User: One histidine in this target, a molybdopterin synthase sulfur carrier subunit from unclassified Chloroflexota, meets both CDR1 and CDR2 of my nanobody.

The target, possibly just one domain, is: MSRVNVRLHGVFSDFAGGARSTTVDASTVGAAIDALARRFPSLRERLRDEHGRLREHIGVFARGEEIQHAGGESQAVADGDTVHIVPAMSGGG

The starting nanobody is: EVQLVESGGGLVQAGESLRLSCAASGSSISDDVAGWYRQPPGKQREGVAAIFPDGDTWYAESVKGRFAISKANAKNTVYLQMNSLRPEDTAVYYCKVLKGDVHYWGQGTQVTVSS

Predicted structure:
């Protein structure tokens, strides 16, 4: 279990009471997203579909890498890492 | 609302360097995700690099180790240092800023890398 920073970009901070950053305890990228959604329930359906998959219009970046929607959420995180949540960038993200 | 103007493109030989600038006006971009995209001839636009408000960066695999994104908040400007250029880097390069739910684009600057 690691303490990681989650940074909300663009419109996503509106669904977290205006918070642009929060800290969660998690061992993987997916667990960090789930911890975020528990703290801010308004984000859950905006980040994940009804089957629990990340929505296609969401970009997730951690440790200098874009997290792939298929399989990428199992990537481990370390203490002090930042996970960035971004509305998808058309043409490149 | 923000306006973005790219500069620094041109014709260079393989192995040379170029530095692109993206000057923003209308509002500060210090709290926004900014990035560079490129559209090679006959291909779809693709992401090249991004810089986050906290200074974290992301790079496409094809440019890692050769390109460096940076910004100067005091000048409201984003930069792309492009080293060890290759012919396949030839493209129109676009600056982009995400502010709120709006993606703002510059007009593009041409980079051509010959043999």
């Amino acid at each position: 279990m690691s303490r990681v920073n989650v940074r909300l970009h663009g419109v996503f901070s509106d669904f977290a009471g205006g918070a642009r950053s929060t800290t969660v305890d998690a061992s993987t990228v997916g667990a960090a997203i789930d911890a975020l959604a528990r703290r801010f329930p308004s984000l859950r359906e905006r980040l994940r579909d009804e089957h629990g998959r990340l929505r296609e219009h969401i970009g997730v970046f951690a440790r200098g890498e874009e997290i792939q929607h298929a399989g990428g959420e199992s990537q481990a995180v370390a203490d002090g890492d930042t996970v960035h949540i971004v509305p998808a960038m058309s043409g490149g993200g | 609302e923000v306006q973005l103007v790219e500069s620094g493109g041109g014709l260079v030989q393989a192995g040379e360097s170029l530095r692109l600038s993206c000057a923003a006006s209308g509002s500060s971009i210090s709290d926004d995700v900014a990035g560079w995209y490129r559209q090679p001839p006959g291909k779809q636009r693709e992401g090249v690099a991004a810089i986050f408000p906290d200074g974290d960066t992301w790079y496409a695999e094809s440019v890692k180790g050769r390109f460096a994104i940076s910004k100067a908040n005091a000048k409201n400007t984003v930069y792309l240092q492009m080293n060890s250029l290759r012919p396949e880097d030839t493209a129109v390069y676009y600056c982009k800023v995400l502010k709120g739910d709006v993606h703002y684009w510059g007009q593009g600057t041409q980079v051509t890398v010959s043999s």

How do they fit together?

Model: The structures and binding outcomes here are all computed, and none is measured experimentally. Numbering runs sequentially along each chain, without an antibody scheme.

That histidine is H9, on a target strand, covered by binder V33, F52 and P53. Binder F52 and W58 share target F61, while binder K64 forms a salt bridge with target E65. CDR3 lies against the target loop carrying P87 and M89. Each mutant is compared with the reference, the best design so far, initially this one.

User: What does F52G+D54W+D101E do?

Model: It is expected to be a weaker binder. Glycine removes the CDR2 ring that covers target H9, F61 and H84, plausibly leaving a gap. The mutant has no reliable placement, and the two accompanying replacements may also contribute.

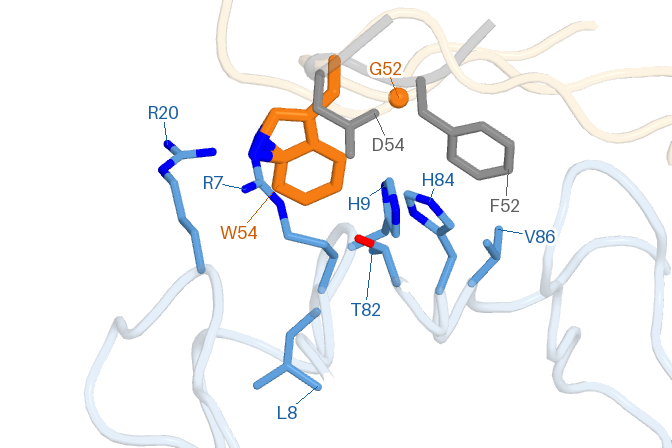
D54W and F52G near target R7, H9 and H84, with old side chains gray, new ones orange and target residues blue. Each close-up shows one of several predicted models, with close polar atoms joined by dashes; the text follows the consensus of the predictions, so the two can differ.

User: And F52Y+W58F+K96G?

Model: These are predicted to be damaging together. Both rings over target F61 change, one gaining a hydroxyl and the other shrinking, and the lysine against target M89 disappears. Their new contacts are uncertain, so the cost cannot be divided among them.

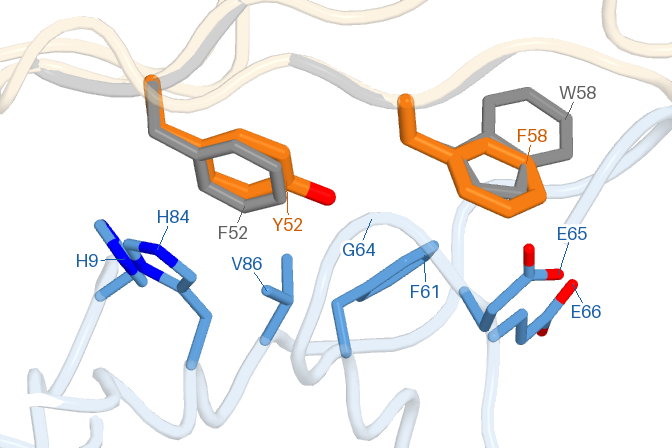
F52Y and W58F overlaid on the reference pose, near target H9, F61 and E65.

User: What about D54L alone?

Model: A weaker binder is expected. Binder D54 only grazes target R7, T82 and H84, and leucine yields no dependable pose. Perhaps a negative charge near the arginine helps even without close contact.

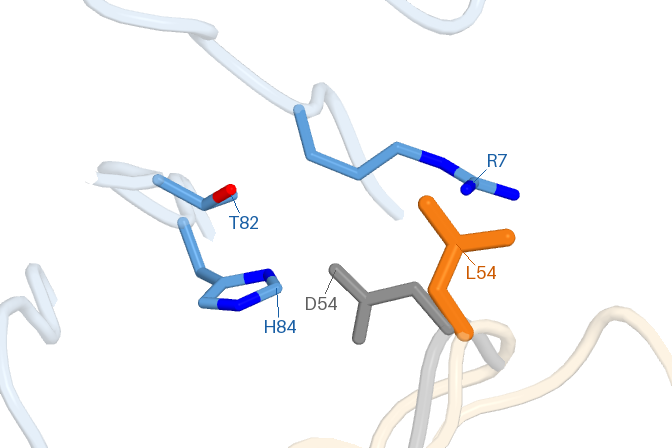
D54L overlaid on the reference pose, beside target R7, T82 and H84.

User: How does D54Y+D56H+W58V fare?

Model: The combination is predicted to be damaging, with its position on the target unresolved. It replaces D56, which hydrogen-bonds to target H84, and removes the broad ring lying on target F61 and E65. Valine probably cannot cover that surface.

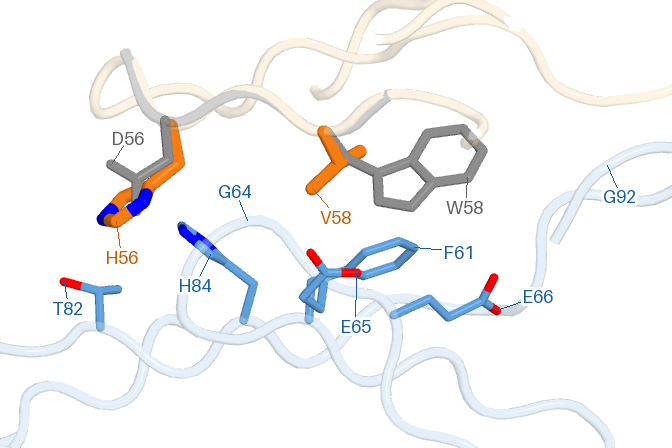
W58V and D56H overlaid on the reference pose, near target F61, E65 and H84.

User: And D56H+L98I?

Model: This mutant is expected to be a weaker binder. Histidine may be a poorer partner for target H84 than aspartate, but the leucine resting on target P87 changes too, and no trustworthy structure separates the effects.

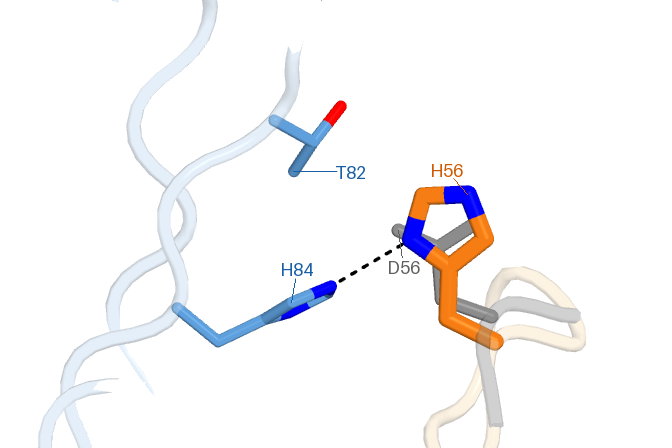
D56H beside target T82 and H84.

User: What happens with V33A+G100L?

Model: The pair is predicted to be damaging. Alanine offers target H9 less surface than valine, while leucine adds bulk where binder G100 skims target G10 and V11. The docking is too uncertain to show which matters.

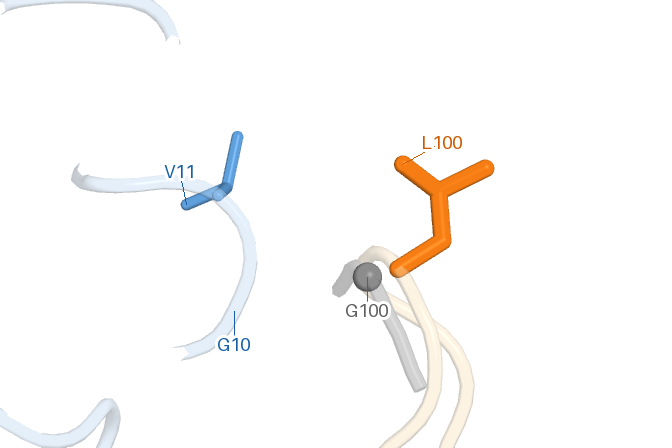
G100L overlaid on the reference pose, beside target G10 and V11.

User: How about F52Y+D54S?

Model: Expect a weaker binder, again without a settled pose. A hydroxyl enters the patch around target H9, F61 and H84, and the acid near target R7 is lost. Either could be responsible.

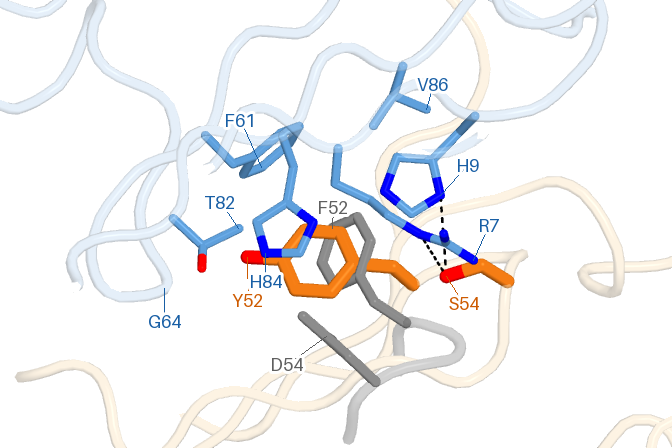
F52Y and D54S near target R7, H9, F61 and H84.

User: And F52Q+G100W?

Model: They are predicted to be damaging. Flexible, polar glutamine seems a poor substitute for a ring lying among the target's rings. With the new contacts unknown, this says little about tryptophan at 100 itself.

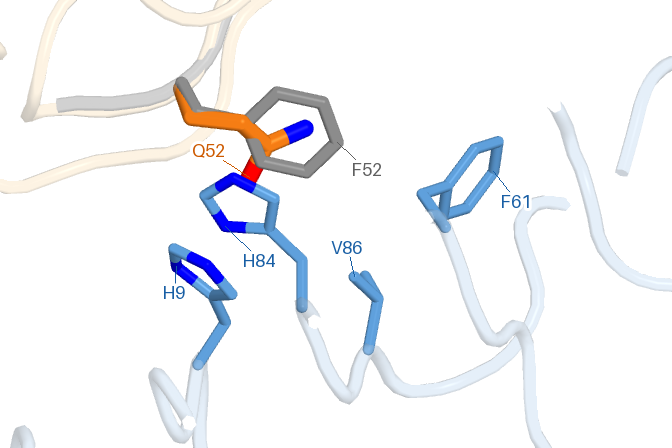
F52Q overlaid on the reference pose, near target H9, F61, H84 and V86.

User: What does D56E+G100S give?

Model: It is expected to be a weaker binder. Glutamate keeps the charge, but its extra length could spoil the hydrogen bond to target H84. Serine might also restrict CDR3, and the pose is too doubtful to decide.

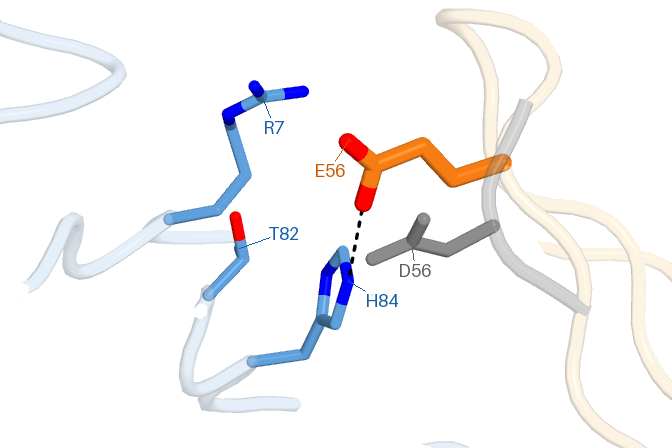
D56E near target R7, T82 and H84.

User: And P53Q by itself?

Model: That replacement is predicted to be damaging. Proline presents a compact ring to target H9, whereas glutamine leaves the complex poorly defined. It may provide less suitable packing against the histidine.

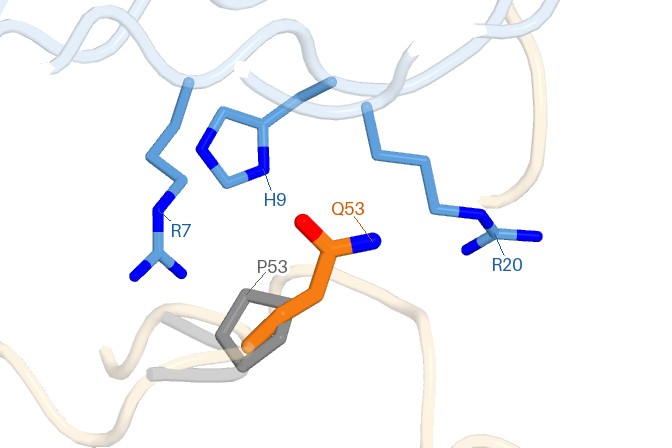
P53Q near target R7, H9 and R20.

User: What about G100Y+H103Q?

Model: This is expected to be a much stronger binder, and it becomes the reference. Where glycine hardly reached the target, Y100 lies against target V11 and D14, hydrogen-bonds to D14 and makes a backbone-to-backbone hydrogen bond with V11. Q103 gives up histidine's contact with target M89 and just brushes A88 and S90. The contacts suggest tyrosine drives the gain, though the two are not separated.

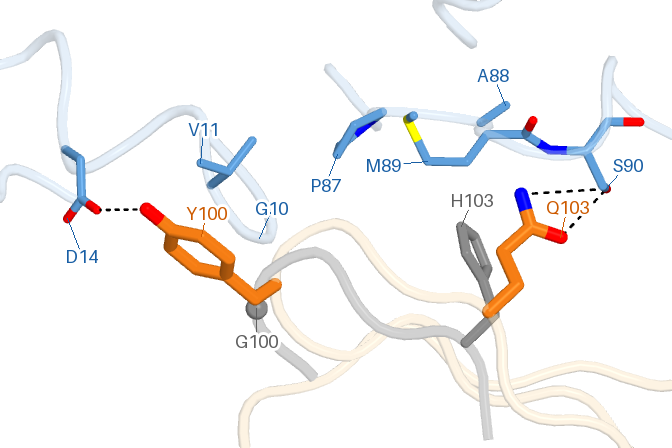
G100Y and H103Q near target V11, D14, A88 and M89.

User: From there, how does P53Q+D54E+D56L do?

Model: It is predicted to be severely damaging, and no clear binding arrangement emerges. Leucine cannot keep the side-chain hydrogen bond to target H84, and P53Q is already unfavorable alone in the starting design. The effect of the longer acid at 54 is unknown.

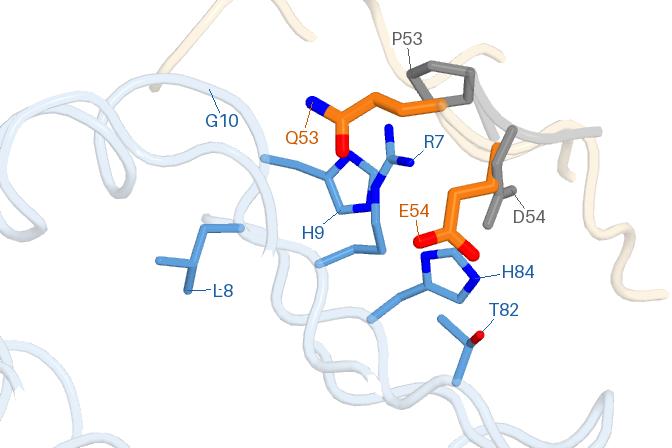
D54E and P53Q overlaid on the reference pose, near target R7, H9 and H84.

User: And D54Q+Y100A?

Model: A far weaker binder is expected, with no reliable fit. Alanine removes the ring on target V11 and the group bonding to D14, while glutamine neutralizes the charge near target R7. Both losses could count.

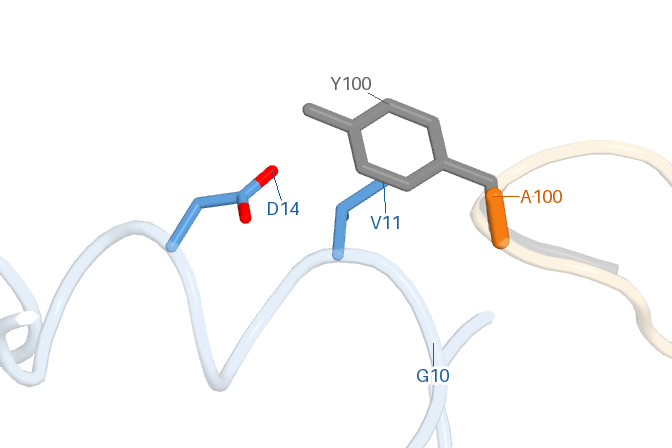
Y100A beside target G10, V11 and D14.

User: What does P53Y do?

Model: It is predicted to be highly advantageous and is carried into the reference. Tyrosine keeps proline's contact with target H9, extends onto R7 and hydrogen-bonds to the backbone of R20. Binder D54 also gains a salt bridge with R7. Since glutamine at 53 fares poorly, a broad ring with a polar tip seems to matter more than length alone.

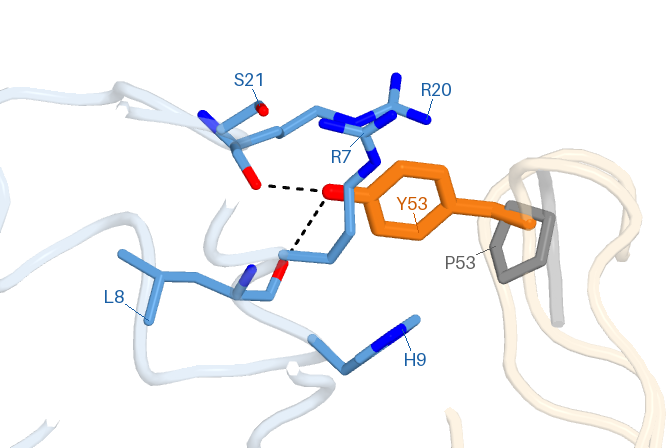
P53Y among target R7, H9, R20 and S21.

User: How about Y53V+D56Q+Y100I?

Model: This mutant is expected to be a much weaker binder, and its placement is unclear. Valine and isoleucine lack the hydroxyls for bonding toward target R20 and D14, and the acid facing H84 becomes an amide. Several polar anchors are disturbed at once.

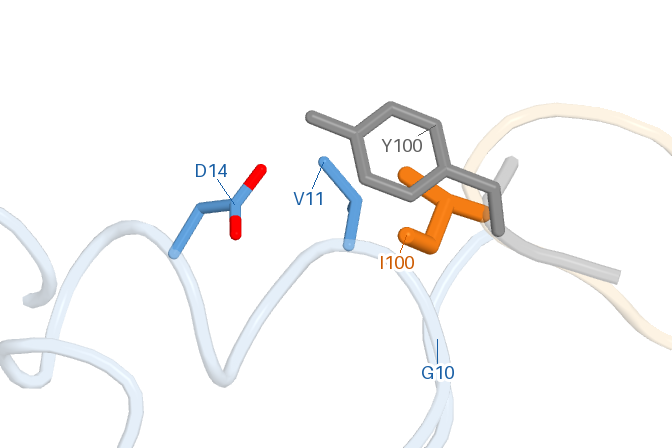
Y100I overlaid on the reference pose, beside target G10, V11 and D14.

User: And Y100F?

Model: It is predicted to be very damaging. Phenylalanine still rests on target V11 and D14, but the hydrogen bonds to D14 and the V11 backbone are both gone. Binder V33 also loses contact with target V86. Only a hydroxyl differs, so the bond to D14 probably helps seat the whole loop.

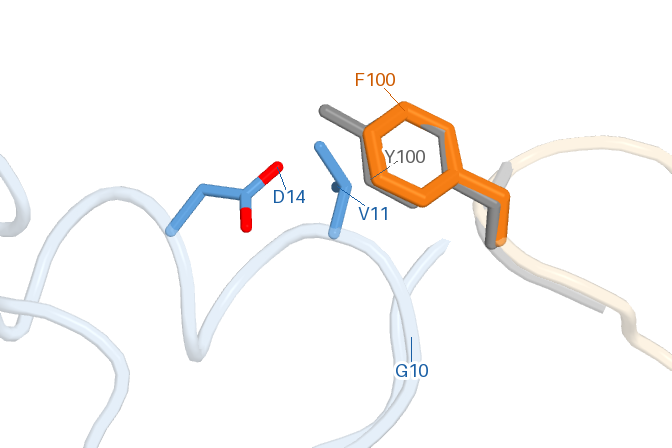
Y100F beside target G10, V11 and D14.

User: What happens with D31E+L98I+Y100R?

Model: The result is expected to be a stronger binder, and all three replacements join the reference. R100 retains the packing and backbone bond with target V11 and now forms a salt bridge with D14. E31 keeps the salt bridge D31 makes with target R20, while I98 loosens its contact with P87 and only skirts V86 through M89. The new charge pair is a likely contributor, though not isolated, and it suggests 100 need not be aromatic.

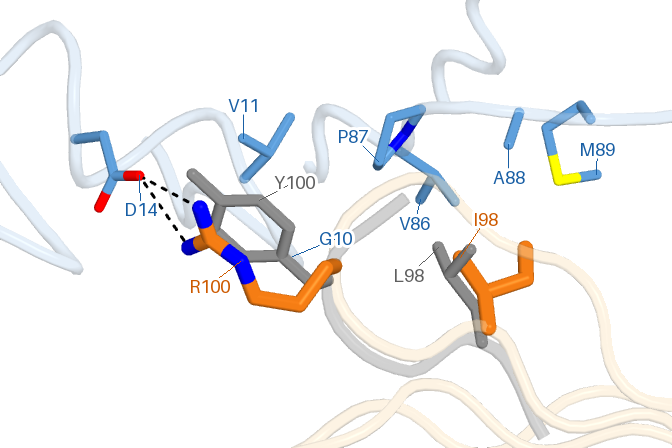
Y100R and L98I near target V11, D14, P87 and M89.

User: And T57Y?

Model: It is predicted to be tolerated, with essentially no change, so the reference keeps threonine. Either side chain only grazes target G64. Binder W58 picks up contact with target E66, without evident benefit.

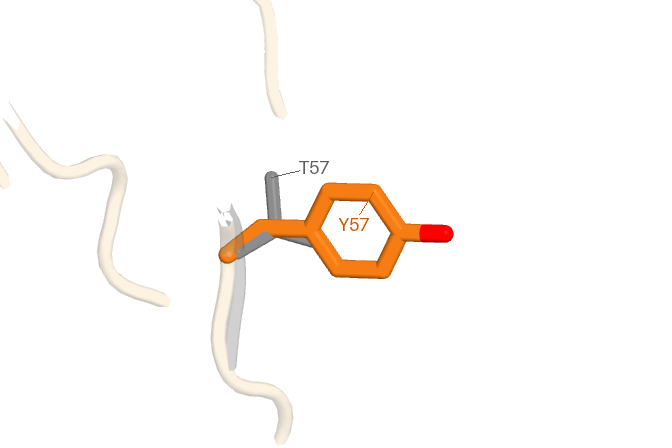
T57Y, with no target residue near enough to be drawn.

User: Which design is best overall, and what does this target want?

Model: The best carries D31E+P53Y+L98I+G100R+H103Q. It is expected to be a much stronger binder than the start, with a confidently modelled interface.

Its sequence is: EVQLVESGGGLVQAGESLRLSCAASGSSISEDVAGWYRQPPGKQREGVAAIFYDGDTWYAESVKGRFAISKANAKNTVYLQMNSLRPEDTAVYYCKVIKRDVQYWGQGTQVTVSS

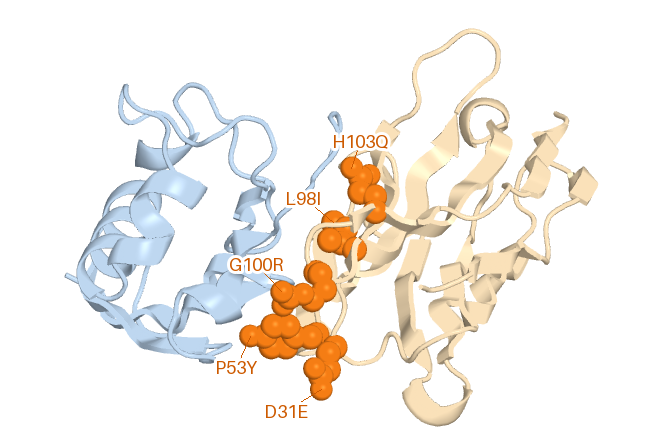
The whole final complex, target pale blue and binder pale orange, with side chains that differ from the start as orange spheres.

The predictions favor an aromatic core surrounded by matched polar groups. The clearest evidence supports tyrosine at binder 53, spanning target R7, H9 and R20, and a long hydrogen-bond donor at 100, arginine or tyrosine, that covers target V11 and reaches D14.

In the core, binder V33 and F52 cover target H9 and V86, and F52 and W58 cover target F61. Around it, binder E31 and D54 pair with target R20 and R7, D56 bonds to H84, K64 pairs with E65, and Q103 bonds to the A88 backbone. Keeping V33, F52, D56 and W58 looks prudent, although they are only ever replaced alongside other residues.

The predictions argue against glutamine at 53, leucine at 54 and phenylalanine at 100, and more tentatively against shrinking the core rings or removing the CDR2 acids.